The target is a DUF2188 domain-containing protein from Methylocystaceae.

Target sequence: MATETIHIFQAWSAGKGNRLRAEAPIRFKSAAEAKGRAERGAEKFAGVVAISQVVDVDTGEVDENATVLFRAGRTPAEFGE

Starting nanobody, numbered sequentially along the chain: DVQLVESGGGLVQPGGSLRLSCAYSGSTSSIAFMDWYRQAPGKERELVAGINFGAEDGADSTNYADSVKGRFTISRDSAKNTVYLQMNSLKPEDTAVYYCNAFTSVDGKYSAYWGQGTQVTVSS

Modelled complex:
Amino acid sequence: MATETIHIFQAWSAGKGNRLRAEAPIRFKSAAEAKGRAERGAEKFAGVVAISQVVDVDTGEVDENATVLFRAGRTPAEFGE
Amino acid sequence: DVQLVESGGGLVQPGGSLRLSCAYSGSTSSIAFMDWYRQAPGKERELVAGINFGAEDGADSTNYADSVKGRFTISRDSAKNTVYLQMNSLKPEDTAVYYCNAFTSVDGKYSAYWGQGTQVTVSS
């Protein structure tokens, strides 16, 4: 089974009520770049993460466990807190 | 769901050019970025180029493998739901099956979709 590892920056903005609105994730070609972007974005958004995500290239299934490279602020529970 | 159809592959001489297309359909508003990968016989699949849809400031951002910088350009035409890979100054080392990938996000839930691939052969 072939897999690829994808490094992304994911941010959330504050929505109505106490809801979080996910921004579009941004792909970086390295873990370090994704982490750096999340570090710089931590004050701009309600919450941020940088993750390395494993994807199955045959099925398109995204692995249930992402590696969290950086996290700050308000994020969904699956990323810790 | 997203469906992807690659086209534009073929046989070309060294120094030549090809333009690959990846037409995407379905739940297209959820696409966050699209990539081109390639796989030569006996080698691992490698990222060639990527484009983030409407990244910071609403403009797309792109990235490239070092081996193709200055020769390949990824772009998109959102009106046609198509991502392109313009490949110039082709070398025999560029011979591979090229795959289009789309990565979607719905409320932070991710999915990935892959095309069937299109063969590019660079040979005299």
């Amino acid at each position: 089974m072939a897999t690829e590892t994808i490094h992304i920056f994911q941010a959330w903005s504050a929505g109505k009520g106490n809801r979080l609105r996910a921004e579009a994730p941004i792909r970086f070609k390295s873990a370090a770049e994704a982490k750096g972007r999340a570090e710089r974005g931590a004050e701009k958004f309600a919450g941020v993460v940088a993750i390395s995500q494993v994807v199955d290239v045959d099925t398109g299934e995204v692995d249930e466990n992402a590696t969290v490279l950086f996290r700050a602020g308000r994020t969904p529970a699956e990323f810790g807190e | 769901d997203v469906q992807l159809v690659e086209s534009g592959g073929g046989l070309v001489q060294p120094g030549g050019s090809l333009r690959l297309s990846c037409a995407y359909s379905g739940s297209t508003s959820s696409i966050a970025f699209m990539d081109w990968y390639r796989q030569a016989p006996g080698k691992e699949r490698e990222l060639v180029a990527g484009i983030n849809f409407g990244a910071e400031d609403g403009a797309d951002s792109t990235n490239y493998a070092d081996s193709v910088k200055g020769r390949f350009t990824i772009s998109r035409d959102s009106a046609k739901n198509t991502v392109y890979l313009q490949m110039n100054s082709l070398k025999p080392e560029d011979t591979a099956v090229y795959y289009c990938n789309a990565f979607t996000s719905v409320d932070g839930k991710y999915s990935a979709y892959w095309g069937q691939g299109t063969q590019v052969t660079v040979s005299s």

Every structure and binding effect described here is a computational prediction, not a measurement.

The first trial made N52S in CDR2 of the starting nanobody, and the mutation was predicted to be severely damaging. N52 had rested against the target's loop residues I26 and R27 and hydrogen-bonded to the R27 backbone. With serine, the complex could not be modelled with confidence. The shorter side chain was probably unable to reach the backbone of this loop. The starting design remained the template, the best design so far and the one on which each trial was built and judged.

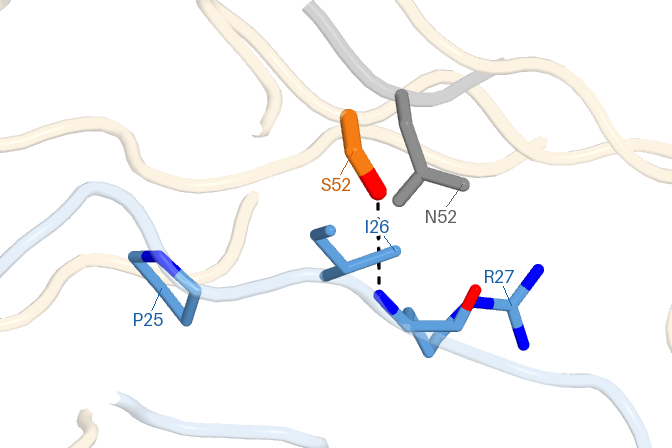
N52S beside target residues P25, I26 and R27, with the old side chain in gray, the new one in orange and the target in blue. In every panel, a dashed line is a polar contact in that particular model; a bond that most other predictions lack is treated as absent in the text.

Trial 2, F33V+N52S, came out far behind in the prediction. In the template, F33 of CDR1 lay against the target's I6, I8 and R27, whereas the double mutant had no reliable binding position. Because N52S had done the same alone, the effect of valine could not be judged.

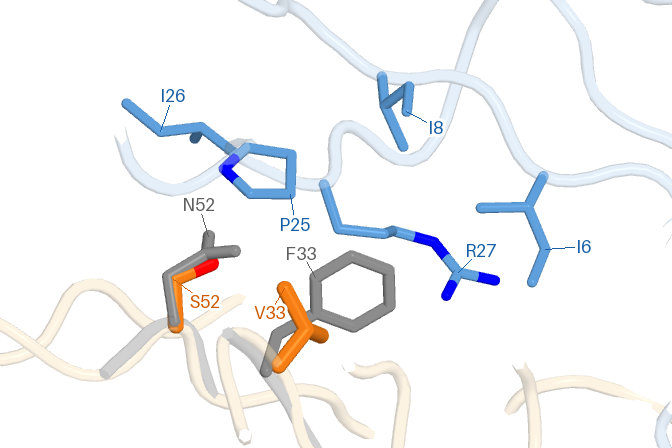
F33V+N52S laid onto the template's pose, with target residues I6, I8, P25, I26 and R27.

With E56S+G108N in trial 3, the modelled interface improved. E56 in CDR2 had formed a salt bridge with the target's R37, and serine kept no steady contact. In CDR3, G108 had only grazed the target's Q10 and A22, but asparagine hydrogen-bonded to target W12 and packed against P76 and F79. The binder's Y110 also gained contact with F79. Filling this patch plausibly outweighed the lost salt bridge, although neither mutation was tested alone. The double mutant became the template.

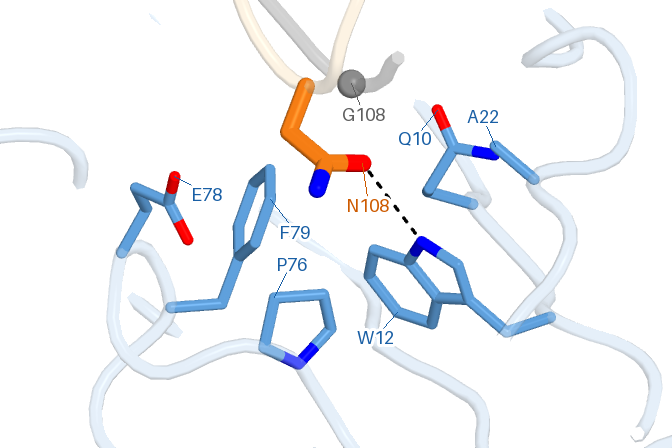
G108N among target residues Q10, W12, A22, P76, E78 and F79.

Trial 4 introduced Y110V in CDR3, and the modelled interaction got weaker. The tyrosine had packed against the target's I8, P25, I51, V62 and F79 while hydrogen-bonding to Q10. Valine merely brushed target I6, I8, Q53 and V62, and the binder's F33 lost contact with I6. Valine is hydrophobic but short, and it seemed too small to cover the surface that the ring had buried.

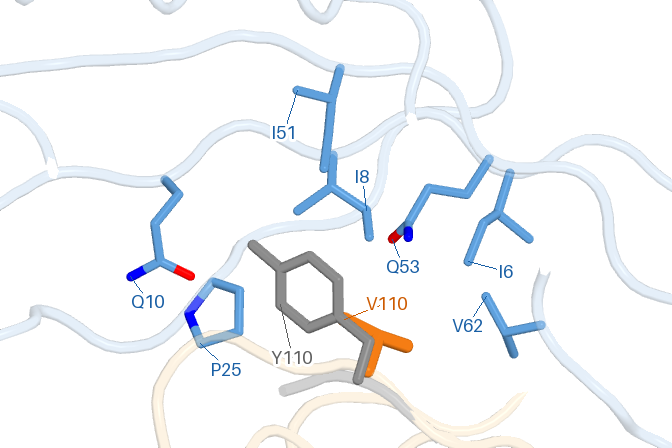
Y110V with target residues I6, I8, Q10, P25, I51, Q53 and V62.

F33Q, in trial 5, was predicted to be strongly deleterious. Glutamine gave up the packing on target I6 and I8, retained only a glancing contact with R27, and the nanobody shifted. In the new pose, binder N101 hydrogen-bonded to R27 and binder F103 met P25 and R27, but framework Y37 lost its contacts with target E4 and R27, and framework R45 left target V57. A flexible polar side chain was apparently a poor substitute for a flat ring against the isoleucines of the target's strand.

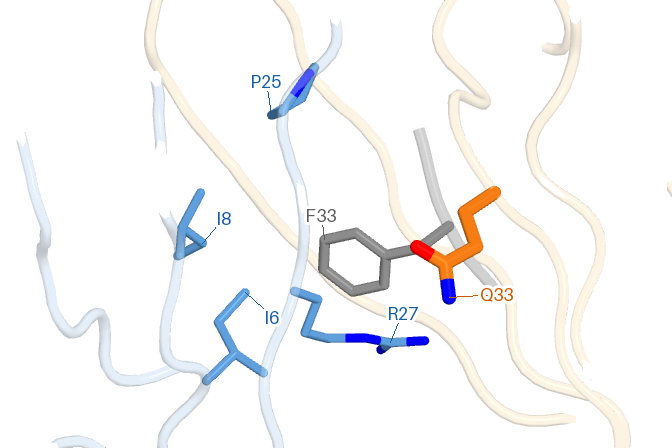
F33Q with target residues I6, I8, P25 and R27.

Trial 6 tested A32G in CDR1, which was predicted to be neutral. The alanine methyl group had packed on the target's P25, whereas glycine only skimmed A24 and P25. Elsewhere, binder N63 came against target K29. The methyl contact therefore seemed to contribute little, and the template kept alanine.

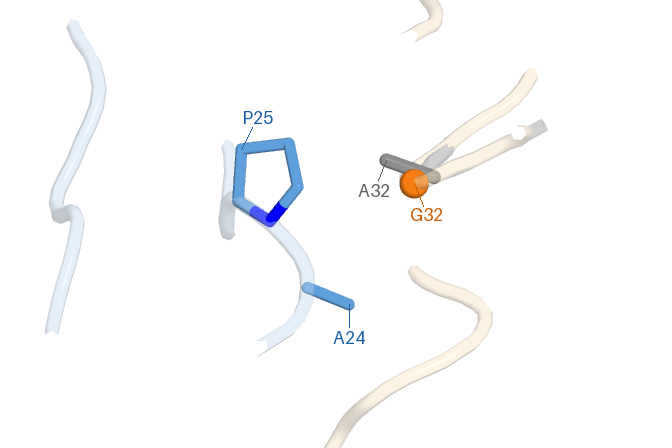
A32G next to target residues A24 and P25.

In trial 7, N52I came out far behind the template in the prediction. No dependable pose remained to replace the asparagine's contacts with target I26 and R27. Isoleucine is similar in size to asparagine, but it is branched near the main chain and its side chain cannot hydrogen-bond. Together with the serine result, this suggested that the position needed a polar group able to reach the target's backbone.

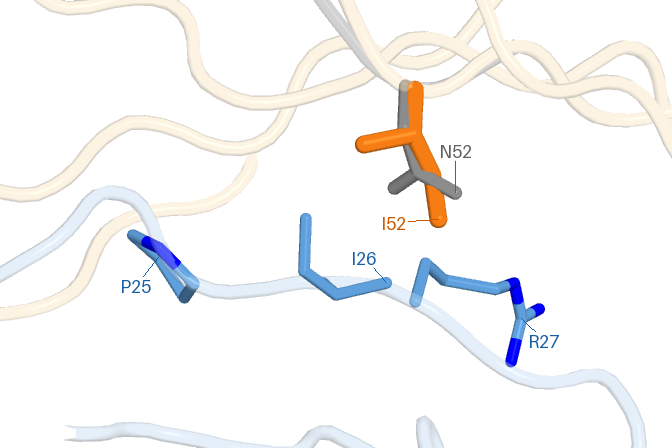
N52I laid onto the template's pose, beside target residues P25, I26 and R27.

The modelled interface deteriorated sharply with A32V+A112F in trial 8. Valine still packed on target P25, and in CDR3 phenylalanine kept the contact of A112 with target V55 while adding one with G60. The losses lay elsewhere: binder F33 left target I8, binder S105 left P25, and binder Y64 lost its backbone hydrogen bond to K29. Extra bulk may have kept the surfaces from seating properly, but the trial did not show which mutation was responsible.

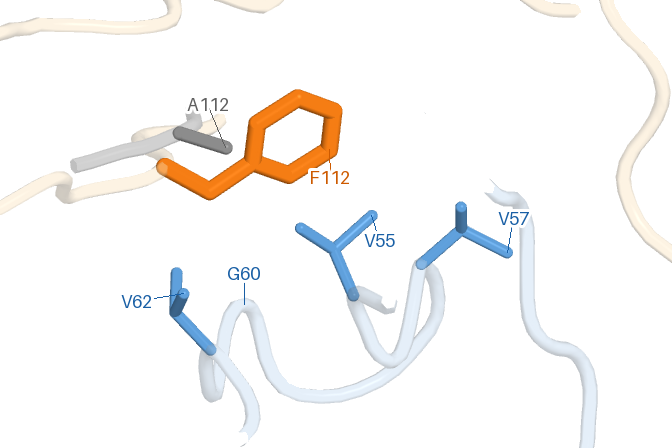
A112F with target residues V55, V57, G60 and V62.

Trial 9 combined A32M+G54I and was predicted to be highly damaging. A32 had sat against target P25, and G54 of CDR2 had lightly touched target A24 and I26. The variant could not be placed confidently on the target. Both mutations added bulk beside the same target loop, and replacing glycine also restricts the backbone, so crowding or a distorted CDR2 could have been the cause. The two effects were not separated.

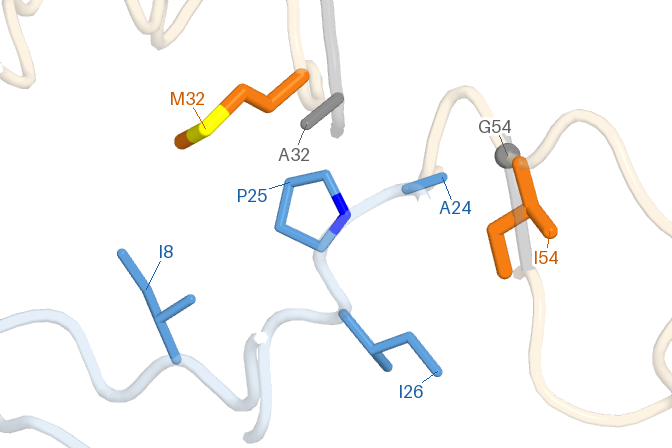
A32M+G54I around target residues I8, A24, P25 and I26.

N108F in trial 10 weakened the modelled interaction. Phenylalanine packed broadly, on target Q10, W12, A22, P76 and F79, but could not retain the hydrogen bond to W12. Although binder F103 gained contact with target V55, binder Y110 lost both its hydrogen bond to Q10 and its packing on F79, and S105 came away from P25. The large ring appeared to make its contacts at the expense of its CDR3 neighbours.

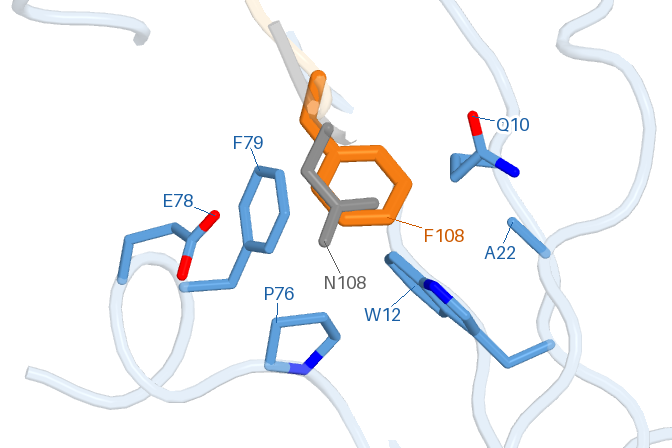
N108F among target residues Q10, W12, A22, P76, E78 and F79.

Trial 11 made Y110F, which was predicted to be tolerated, with no clear gain or loss. The ring stayed on target I8, P25 and V62, but the hydrogen bond to Q10 and the packing on I51 and F79 disappeared. Around it, binder N108 switched its hydrogen bond from target W12 to E78, binder F103 gained V55, and binder F33 and S105 lost I6 and P25, respectively. Set beside Y110V, this implied that the ring mattered more than the hydroxyl. Tyrosine was retained.

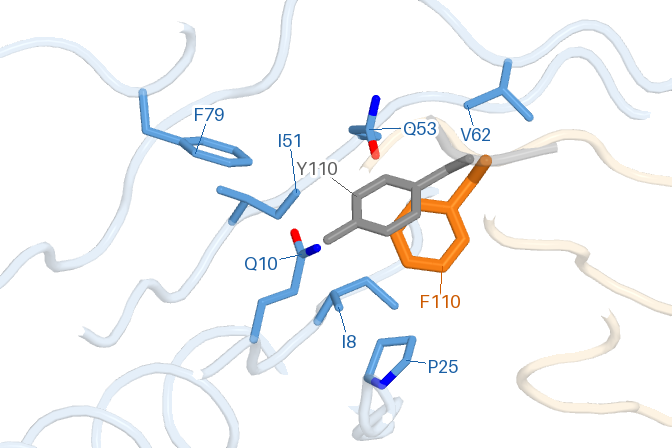
Y110F with target residues I8, Q10, P25, I51, Q53, V62 and F79.

N108V, in trial 12, left the modelled interaction about as strong as before. Valine packed on target Q10, W12 and F79, giving up the hydrogen bond to W12 and the contact with P76, while binder Y110 lost contact with F79. That hydrogen bond thus seemed replaceable by compact nonpolar packing, and size offered a better explanation than polarity for the phenylalanine result. Asparagine stayed in the template.

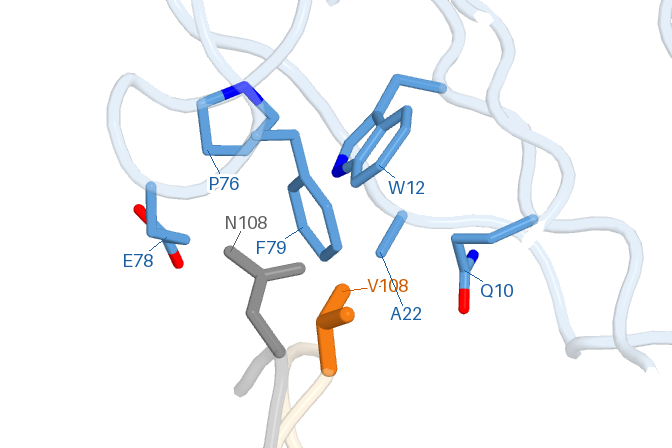
N108V among target residues Q10, W12, A22, P76, E78 and F79.

Trial 13 introduced N52Q, and it came out ahead in the prediction. Glutamine still packed on target I26 but hydrogen-bonded to the backbone of P25 instead of R27. Target R27 gained packing from binder D35 and a hydrogen bond from binder N63, while losing the one from Y37. Framework W114 gained a hydrogen bond to the backbone of target D56, whereas binder F33 lost contact with I6 and binder D66 lost a salt bridge with K29. Unlike serine or isoleucine, glutamine kept the amide, and its extra length may have allowed a better fit along the loop. N52Q joined the template.

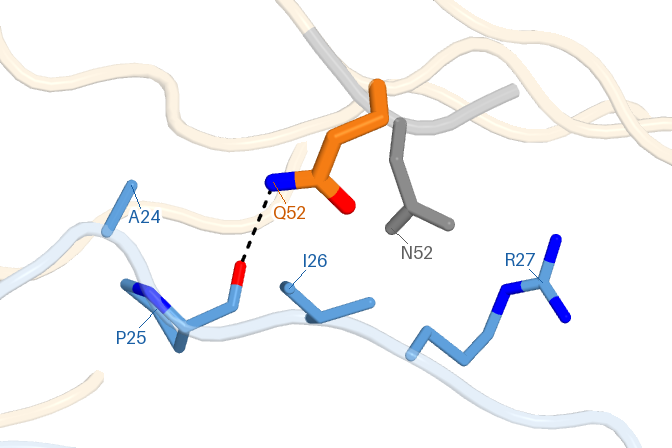
N52Q beside target residues A24, P25, I26 and R27.

With F33W in trial 14, the modelled interaction became much weaker. Phenylalanine had packed on target I8 and R27, and tryptophan extended this to I6, P25 and I26. However, the newly gained contacts of binder D35 and N63 with R27, and of W114 with target D56, all vanished. The larger ring probably disturbed the fit around R27, so touching more of the target did not make a better interface.

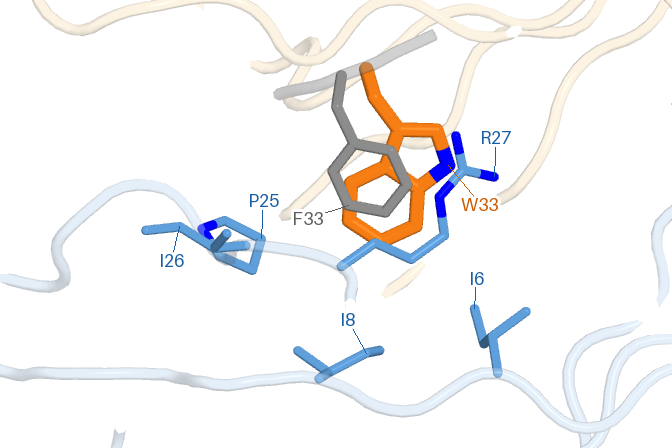
F33W with target residues I6, I8, P25, I26 and R27.

Trial 15, F33W+S105N, was predicted to be severely deleterious. In the template, F33 lay on target I8 and R27 and S105 of CDR3 on target P25, but the double mutant yielded no trustworthy pose. Asparagine evidently did not rescue the tryptophan.

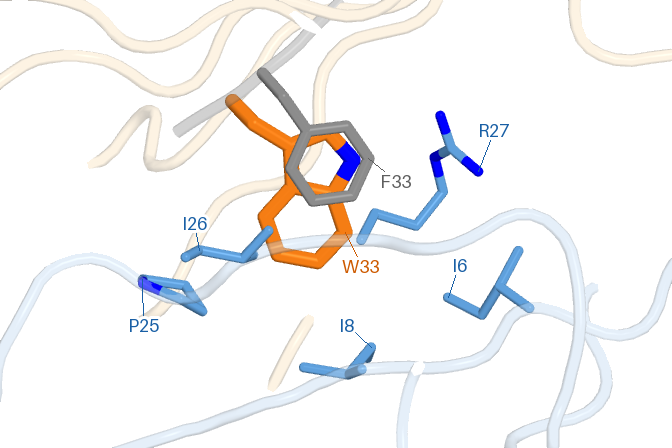
F33W of the double mutant, with target residues I6, I8, P25, I26 and R27.

S105N alone, in trial 16, also fell far behind in the prediction. The serine had packed on target P25, and with asparagine the binding position was again uncertain. Other variants had lost this contact at less cost, so its loss alone did not explain the result. The larger side chain may have crowded the proline or altered the shape of CDR3.

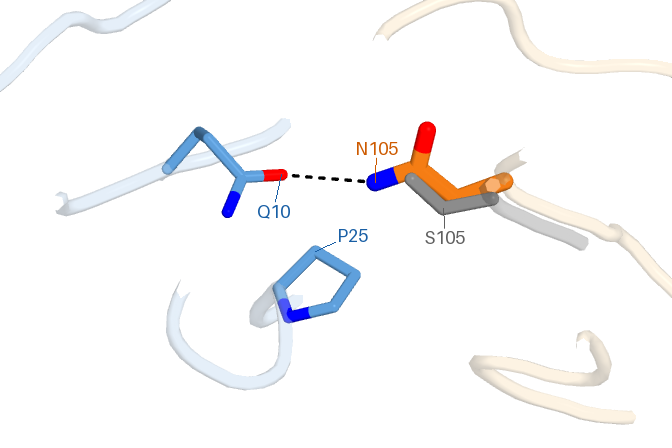
S105N near target residues Q10 and P25.

In trial 17, A112T was predicted to be advantageous. Threonine preserved the alanine's packing on target V55 and added a hydrogen bond to the backbone of target G60. Binder F103 gained contact with P25, although W114 lost its hydrogen bond to target D56. With both a methyl and a hydroxyl on a compact side chain, threonine seemed well suited to a site where a valine lies beside exposed loop backbone. The mutation was kept.

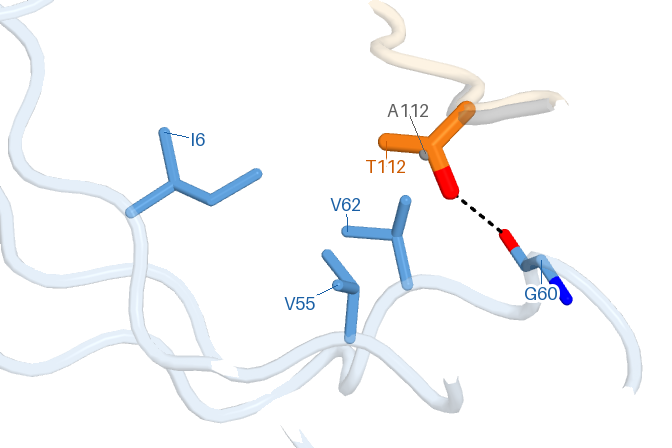
A112T with target residues I6, V55, G60 and V62.

The best design overall carried N52Q+E56S+G108N+A112T. It came out far ahead of the starting nanobody in the prediction, and its interface was modelled with confidence.

Final sequence: DVQLVESGGGLVQPGGSLRLSCAYSGSTSSIAFMDWYRQAPGKERELVAGIQFGASDGADSTNYADSVKGRFTISRDSAKNTVYLQMNSLKPEDTAVYYCNAFTSVDNKYSTYWGQGTQVTVSS

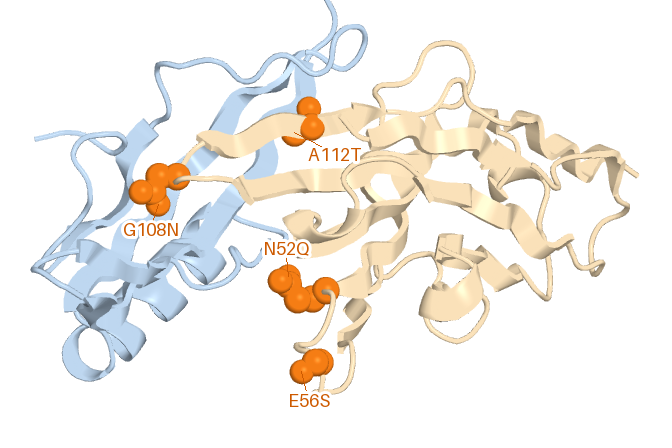
The whole final complex, with the target in pale blue, the binder in pale orange and the side chains that differ from the start as orange spheres.

For this target, the predictions favored aromatic rings of the right size over the hydrophobic surface around I6, I8 and P25. Binder positions 33, 103 and 110 supplied them. Position 33 did best with phenylalanine, position 110 accepted tyrosine or phenylalanine, and F103 was never varied. At the target's P25 to R27 loop, the predictions favored an amide at binder position 52 that could reach the backbone, glutamine more than asparagine. Target R27 was also held by a salt bridge from binder D35 and a hydrogen bond from N63, while framework Y37, R45 and W114 covered target E4 and V57, although none of these binder residues was mutated.

Elsewhere, the predictions favored modest side chains: asparagine or valine at binder position 108 against target W12 and F79, threonine at 112 against target V55 and G60, serine at 105, and alanine or glycine at 32. The salt bridge from binder E56 appeared dispensable, at least alongside G108N. They argued against serine or isoleucine at 52, glutamine or tryptophan at 33, valine at 110, asparagine at 105 and phenylalanine at 108. Larger nonpolar side chains at 32, 54 and 112 were also suspect, though tested only in pairs. Added contacts were predicted to help only when the surrounding interface stayed largely in place.